# Mutating a minibinder against a BrnT family toxin

The target was a bacterial BrnT family toxin: MMNKLLLQLNELIEFDSQKRFQTLLERGLDFARAGEIFSGTIHTSPDLRQSYGESRFITLGFLDGRLTVVVWTPRGSRKRIISMRNANERENKEYSQGMDRP

The starting design was an 87-residue minibinder: DDRGLVLDGGDLEIGFEIMERRLGISAAELFARFRAWKREHGLPPLAERTPLERSRDFIAFLRERYPEEYREFIREVRAHRRRLAAQ

Backbone model:
Amino acid sequence: MMNKLLLQLNELIEFDSQKRFQTLLERGLDFARAGEIFSGTIHTSPDLRQSYGESRFITLGFLDGRLTVVVWTPRGSRKRIISMRNANERENKEYSQGMDRP
Amino acid sequence: DDRGLVLDGGDLEIGFEIMERRLGISAAELFARFRAWKREHGLPPLAERTPLERSRDFIAFLRERYPEEYREFIREVRAHRRRLAAQ
Repeated sequence: MMNKLLLQLNELIEFDSQKRFQTLLERGLDFARAGEIFSGTIHTSPDLRQSYGESRFITLGFLDGRLTVVVWTPRGSRKRIISMRNANERENKEYSQGMDRP
Repeated sequence: DDRGLVLDGGDLEIGFEIMERRLGISAAELFARFRAWKREHGLPPLAERTPLERSRDFIAFLRERYPEEYREFIREVRAHRRRLAAQ
């Protein structure tokens, strides 16, 4: 059952293959697993750091129990993954404070 | 011959293609095996490694566990880089 769900989620995810592999070697994070992140508890906000010529979003969610930051842009019904990294200390603290709020 | 090789995404794409074609091992599966191999060998976490050391760890993993694929991988990466340098 999990394999069928993951296949459906992976059909909604796209990325540049070389960027996927670079990130995997350098950070241990696989763009192809982004569907797992999006299927769990997430927080998404617009990426307003620059004018990119396209809509970009930042999603915080979990991969293997670790808070992960995903930058992505819509492509129709799919999400194109731009980058993935582990959350830094500030982001982890802010997330924990949000979870503790009544 | 691989001591100075810092792997990039293009090099890795070559390696993962070889592993999938010859052995049917996906990139996700291969990296899961690499993580397990690192734990077995007590290697430092990624954050404590330089890019060269990360590349060396991955190459050592392939050389130990997939020696035939390792030889093809190094050969093809060198050829790929020669083609890029000629552009």

The site centred on a helical stretch of the target, where hydrophobic Phe21, Leu24 and Leu25 lay among polar Ser17, Gln18 and Gln22 and charged Arg20, Glu26 and Arg27. From binder helix 1, Leu12 and Phe16 rested on target Phe21, Glu13 hydrogen-bonded to Ser17 and Gln18, and the Gly9 backbone bonded to Gln22. Binder helix 2 contributed Ala27 and Phe31, and a loop added Leu46.

Every structure and every gain or loss described here was computed, not measured. Each trial began from the best design so far, called the parent.

## Trial 1: Leu12Phe/Phe31Pro

In short, the prediction for Leu12Phe/Phe31Pro was far worse. Binder Leu12 had covered target Phe21 and Leu25, and binder Phe31 had covered Leu24 and Leu25, but the variant found no reliable docking. Proline may have disrupted helix 2, although its effect cannot be separated from the added bulk at position 12.

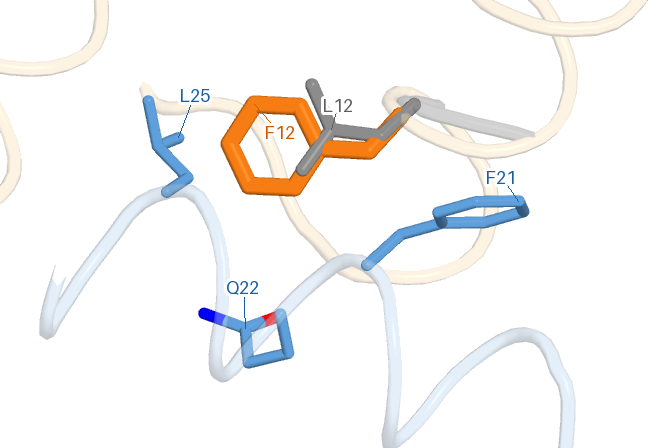
Leu12Phe laid onto the parent's pose, with the old side chain gray, the new one orange, and target Phe21, Gln22 and Leu25 blue. These views use one predicted model apiece and draw its polar contacts as dashes; the description keeps to bonds found in a majority of the models.

## Trial 2: Phe31Leu

With Phe31Leu made, the binder was expected to bind far worse, and its placement became uncertain. Leucine is hydrophobic but smaller than phenylalanine, so in this parent it perhaps could not replace the ring's packing against target Leu24 and Leu25.

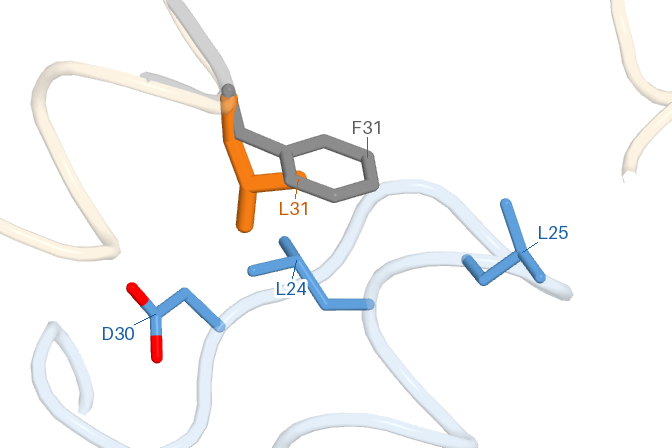
Phe31Leu laid onto the parent's pose, near target Leu24, Leu25 and Asp30.

## Trial 3: Arg35Leu

With Arg35Leu applied, predicted binding was reduced. Neither side chain at this helix 2 position held a steady target contact, yet the binder shifted. Its Glu13 lost target Ser17, Gln18 and Phe21, while its Phe16, Leu30 and Phe31 gained packing on Gln18, Phe21 and Arg20, respectively. The gains apparently did not cover the losses.

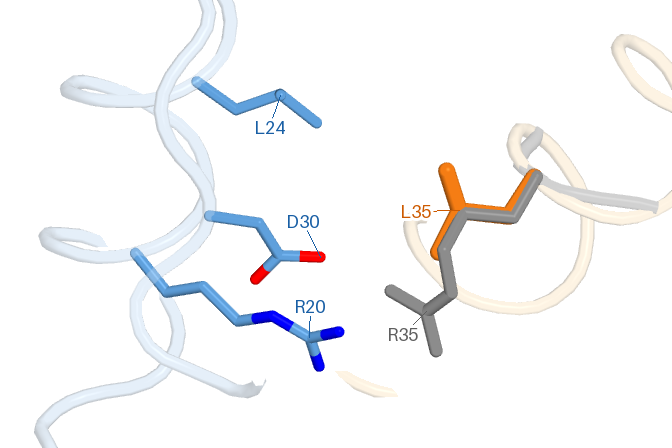
Arg35Leu with the parent laid onto the new pose, near target Arg20, Leu24 and Asp30.

## Trial 4: Phe16Asn/Leu46Tyr

Following Phe16Asn/Leu46Tyr, computed affinity fell far below the parent's. Binder Phe16 had lain against target Phe21, and binder Leu46 against Arg27; no dependable pose remained. Putting a small polar amide beside an aromatic ring was a plausible cost, but either mutation could have been responsible.

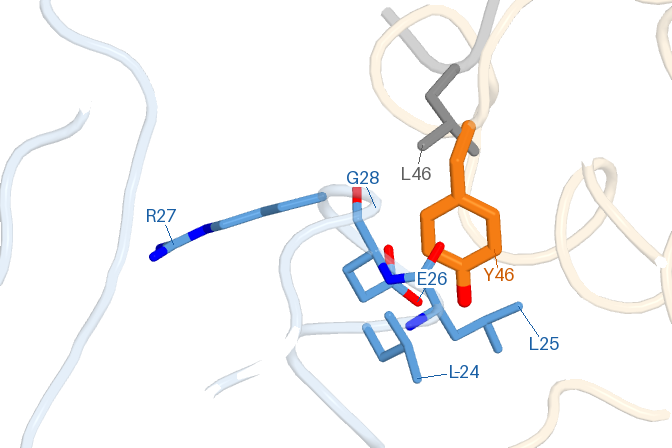
Leu46Tyr laid onto the parent's pose, beside target Leu24 through Gly28.

## Trial 5: Ala28Arg

Ala28Arg was predicted to be strongly affinity-lowering. This helix 2 alanine had only grazed target Arg20 and Asp30, and the variant could not be placed with confidence. A long, positive side chain might have crowded the interface edge or been repelled by Arg20.

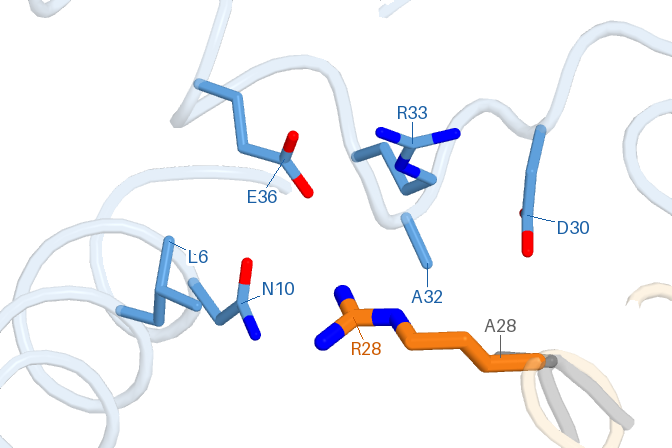
Ala28Arg laid onto the parent's pose, with target residues including Asp30, Arg33 and Glu36.

## Trial 6: Gly10Asn/Glu13Phe

The computed verdict on Gly10Asn/Glu13Phe was far worse, with no trustworthy docking. Binder Gly10 had merely brushed target Gln18, whereas Glu13 had hydrogen-bonded to Ser17 and Gln18. A phenylalanine side chain cannot make those bonds, though the asparagine may also have contributed.

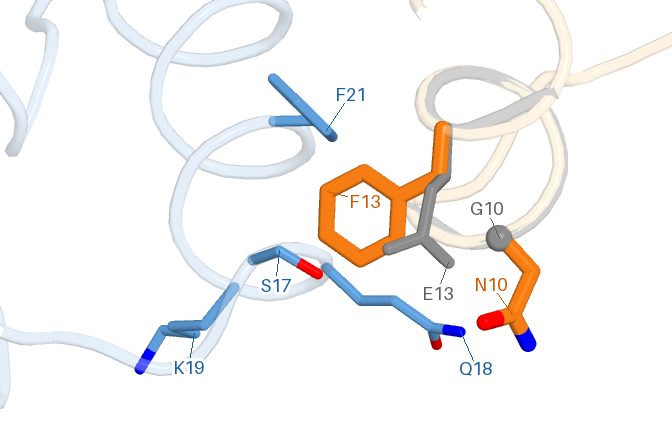
Gly10Asn/Glu13Phe laid onto the parent's pose, near target Ser17, Gln18, Lys19 and Phe21.

## Trial 7: Leu12Tyr/Ser55Gln

Given Leu12Tyr/Ser55Gln, the binder was predicted to bind much more weakly. Its Leu12 had nestled against target Phe21 and Leu25, and Ser55 in helix 3 had skimmed Leu25. The variant had no settled pose, possibly because the larger replacements overfilled the space around Leu25.

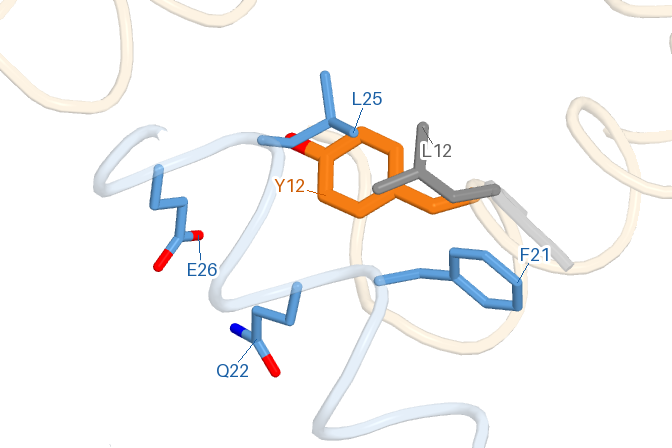
Leu12Tyr with target Phe21, Gln22, Leu25 and Glu26.

## Trial 8: Ala27Gln

With Ala27Gln in place, modelled binding was greatly reduced. The binder's alanine methyl had sat directly on target Phe21, and the glutamine variant lacked a credible docking. A longer, polar side chain probably fitted poorly so close to the ring.

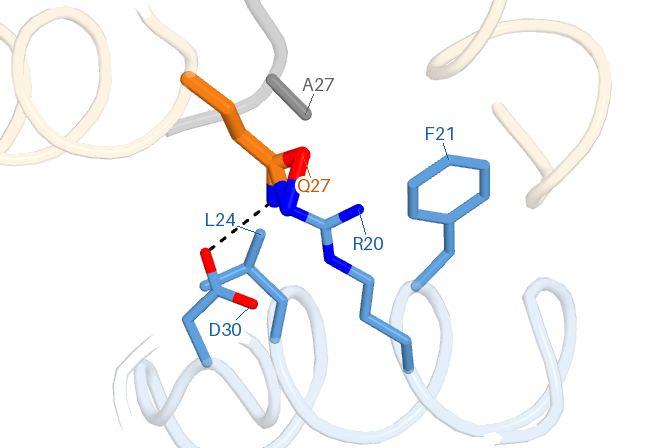
Ala27Gln with target Arg20, Phe21, Leu24 and Asp30.

## Trial 9: Gly15Ala

After Gly15Ala, predicted affinity increased relative to the parent. Neither residue at this helix 1 position touched the target steadily, so contacts did not explain the gain. Alanine favors helices more than glycine does and may have steadied the segment bearing binder Leu12, Glu13 and Phe16. This variant became the parent.

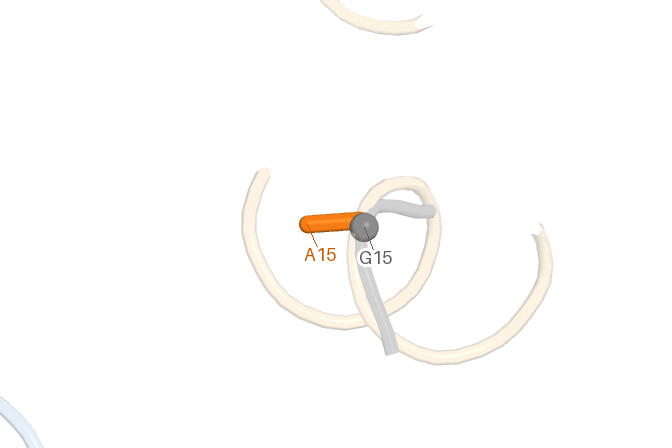
Gly15Ala, with no target residue close enough to be drawn.

## Trial 10: Leu12Ala/Glu13Phe

Leu12Ala/Glu13Phe was computed to be sharply affinity-lowering. Binder Ala12 still met target Phe21 and Leu25, and Phe13 met Phe21, but the glutamate's hydrogen bonds to Ser17 and Gln18 were gone. Target Leu25 gained binder Leu7 and lost Phe31. Thinner packing and missing polar bonds could both have mattered.

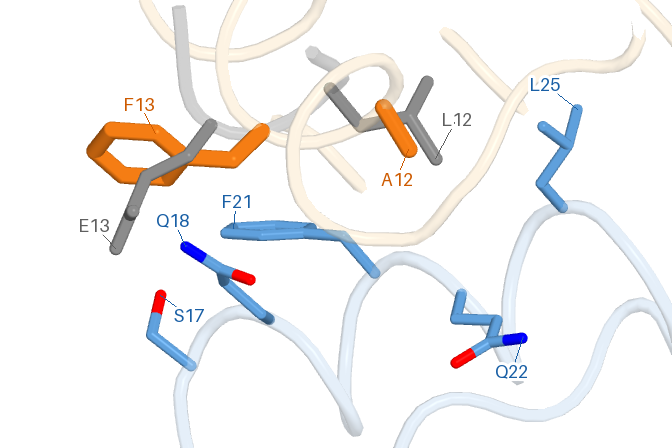
Leu12Ala/Glu13Phe with target Ser17, Gln18, Phe21, Gln22 and Leu25.

## Trial 11: Glu76Leu

Put briefly, Glu76Leu was predicted to be far worse. Binder Glu76, in helix 4, had made no lasting target contact, yet the variant could not be docked reliably. The contacts offered no explanation; an effect on the binder's own fold was one possibility.

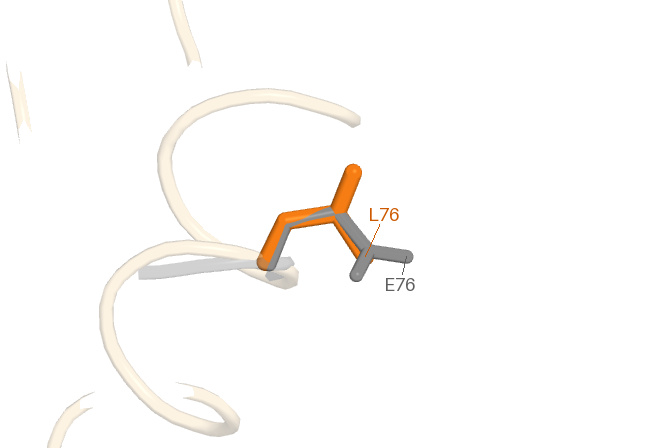
Glu76Leu laid onto the parent's pose, with no target residue near enough to draw.

## Trial 12: Phe31Leu

When Phe31Leu was made in the Gly15Ala parent, the binder was expected to bind far worse. Packing on target Leu24 and Leu25 again gave way to an uncertain pose, so binder Ala15 was not enough to accommodate the leucine.

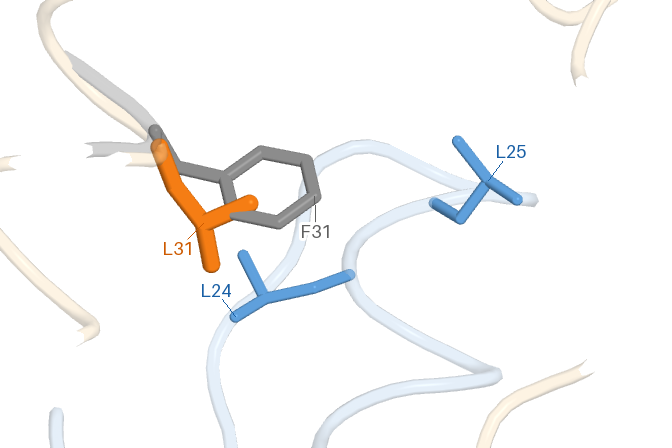
Phe31Leu laid onto the parent's pose, beside target Leu24 and Leu25.

## Trial 13: Gly10Ser/Leu46Tyr

With Gly10Ser/Leu46Tyr applied, predicted binding dropped steeply. Binder Gly10 had lightly touched target Gln18 and Leu46 had leaned on Arg27, but no convincing complex emerged. Tyr46 had now appeared in two poor variants, which cast suspicion on it without isolating it.

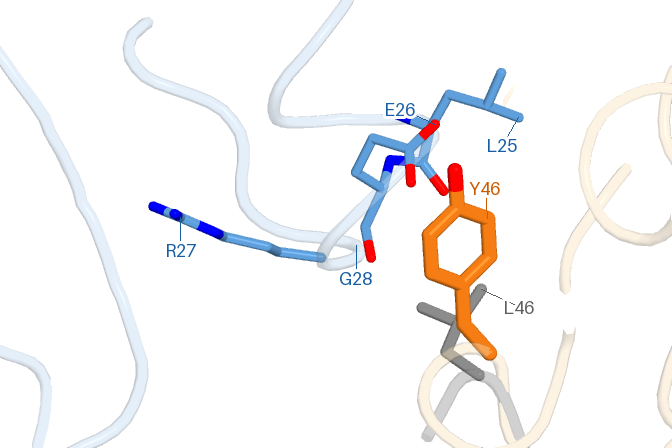
Leu46Tyr laid onto the parent's pose, beside target Leu25 through Gly28.

## Trial 14: Glu20Asp

Following Glu20Asp, computed affinity decreased greatly from the parent's. Neither acid contacted the target steadily, but the binder moved: its Glu13 left target Ser17, Gln18 and Phe21, while its Leu7 reached Leu25, Leu12 reached Gln22, and the Gly9 backbone bonded to Glu26. Aspartate's lower helix propensity may have unsettled helix 1.

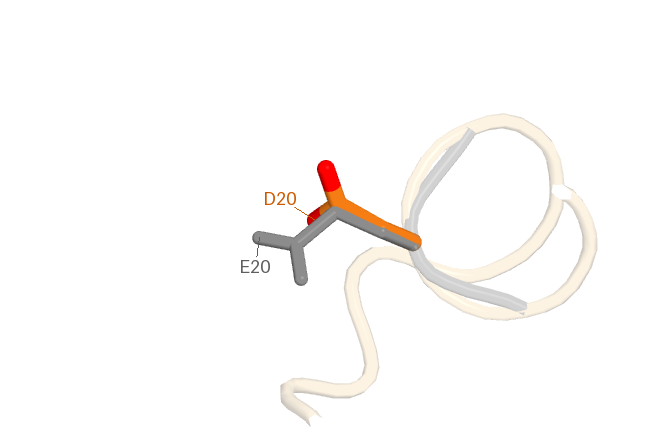
Glu20Asp with the parent laid onto the new pose and no target residue in drawing range.

## Trial 15: Gly9Asn/Arg54Phe

The prediction classed Gly9Asn/Arg54Phe as strongly affinity-lowering. Binder Gly9 had been just within reach of target Gln18, Phe21 and Gln22, and Arg54 in helix 3 had pressed on Leu25. The variant's placement was unresolved, and crowding at either position was conceivable.

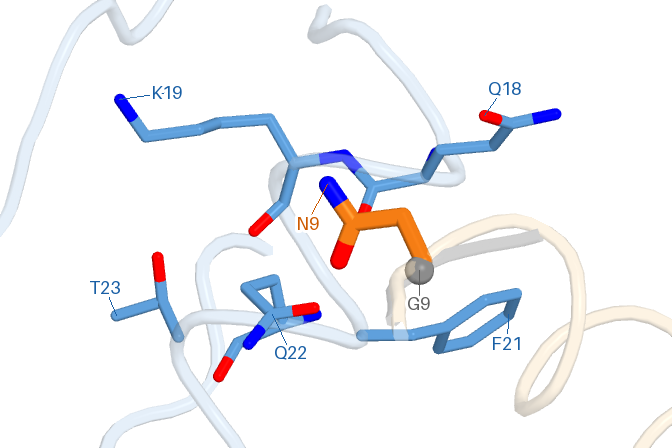
Gly9Asn laid onto the parent's pose, with target residues including Gln18, Phe21 and Gln22.

## Trial 16: Gly9Thr

For Gly9Thr, the modelled result was far worse. Binder Thr9 did more than glycine had, packing against target Gln22 and hydrogen-bonding to Glu26 through both backbone and side chain. However, the pose shifted: binder Leu12 traded target Phe21 for Gln22, and Glu13 lost its bonds to Ser17 and Gln18. The added side chain seemingly displaced helix 1 at a cost that the new contacts did not repay.

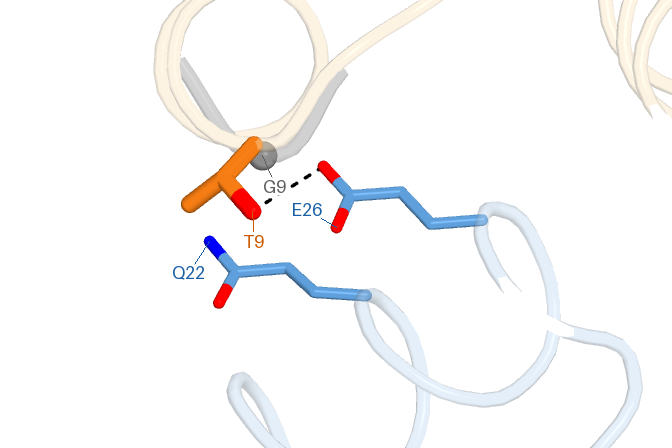
Gly9Thr with the parent laid onto the new pose, near target Gln22 and Glu26.

## Trial 17: Phe31Leu/Arg35Leu

With Phe31Leu/Arg35Leu made, the binder was predicted to bind far better, and the variant became the parent. Where binder Phe31 had covered target Leu24 and Leu25, Leu31 lay against Arg20, Phe21 and Leu24 in a shifted pose. Position 35 still made no steady contact. Binder Leu7 picked up target Leu25 and the Gly9 backbone bonded to Glu26, although Glu13 lost Ser17, Gln18 and Phe21, and binder Asp8 approached the like-charged Glu26.

Separately, each mutation had been unfavorable: Phe31Leu in both earlier parents, and Arg35Leu in the starting design. One interpretation is that Leu35 encouraged a new docking in which the smaller Leu31 fitted well.

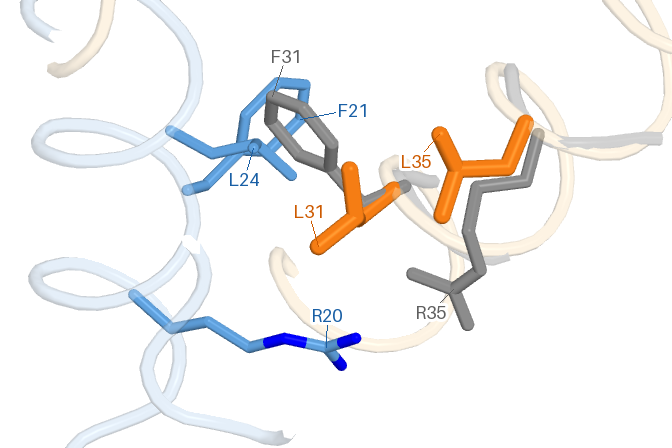
Phe31Leu/Arg35Leu with the parent laid onto the new pose, near target Arg20, Phe21 and Leu24.

## Trial 18: Phe34Gln

With Phe34Gln applied, computed binding was much reduced. Both residues at this helix 2 position touched target Phe21, but an amide presumably suited that ring less than another aromatic did. Binder Leu7 also lost target Leu25, and a new hydrogen bond from binder Arg54 to the Leu24 backbone did not compensate. The parent was kept.

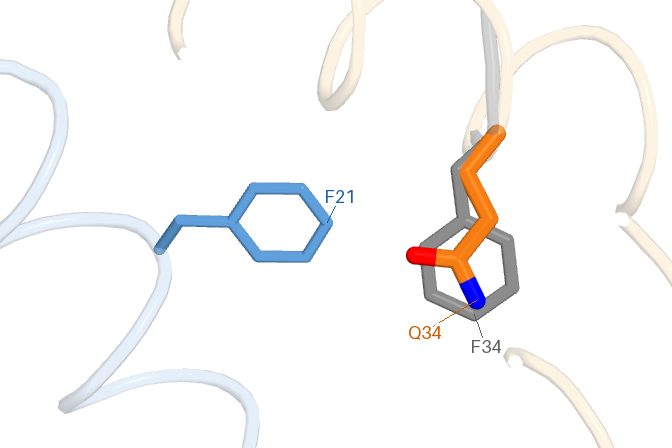
Phe34Gln beside target Phe21.

## The final design

The best design carried Gly15Ala/Phe31Leu/Arg35Leu and was predicted to be far better than the start, with a confidently modelled interface.

Its sequence was: DDRGLVLDGGDLEIAFEIMERRLGISAAELLARFLAWKREHGLPPLAERTPLERSRDFIAFLRERYPEEYREFIREVRAHRRRLAAQ

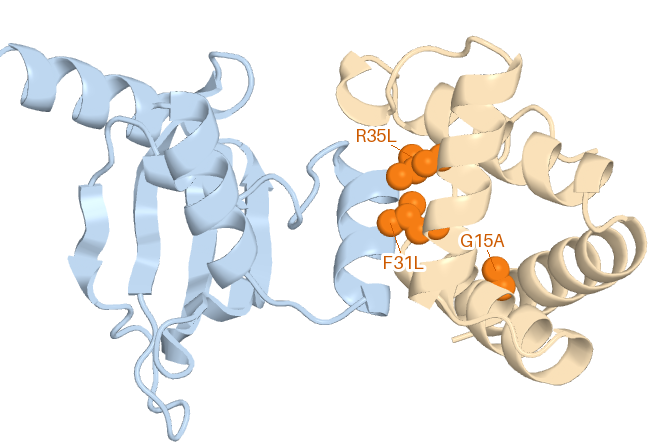
The final complex, with the target pale blue, the binder pale orange, and the side chains changed by Gly15Ala/Phe31Leu/Arg35Leu as orange spheres.

## What this target wants from a binder

The predictions favored a hydrophobic cradle for target Phe21, built from binder Leu12, Phe16, Leu30, Leu31, Phe34 and Phe58. Binder Leu31 and Leu46 covered target Leu24, while Leu7, Leu12 and Arg54 covered target Leu25. Polar groups lined the rim: the binder's Gly9 backbone bonded to target Gln22 and Glu26, its Glu13 to Gln22, and its Arg54 to the backbone of Leu25 and Glu26.

They also favored glycine at binder position 9, alanine at 15, and leucines at 31 and 35 introduced together. They disfavored polar glutamine at 34 and, in the earlier pose, long polar replacements for Ala27 and Ala28. Changes at 12, 13, 16, 46 and 54 fared poorly but were tried only in pairs, so their individual needs remained less certain. Even Glu20Asp and Glu76Leu, at positions without steady target contacts, carried large predicted costs, so residues outside the interface should not be assumed free to change.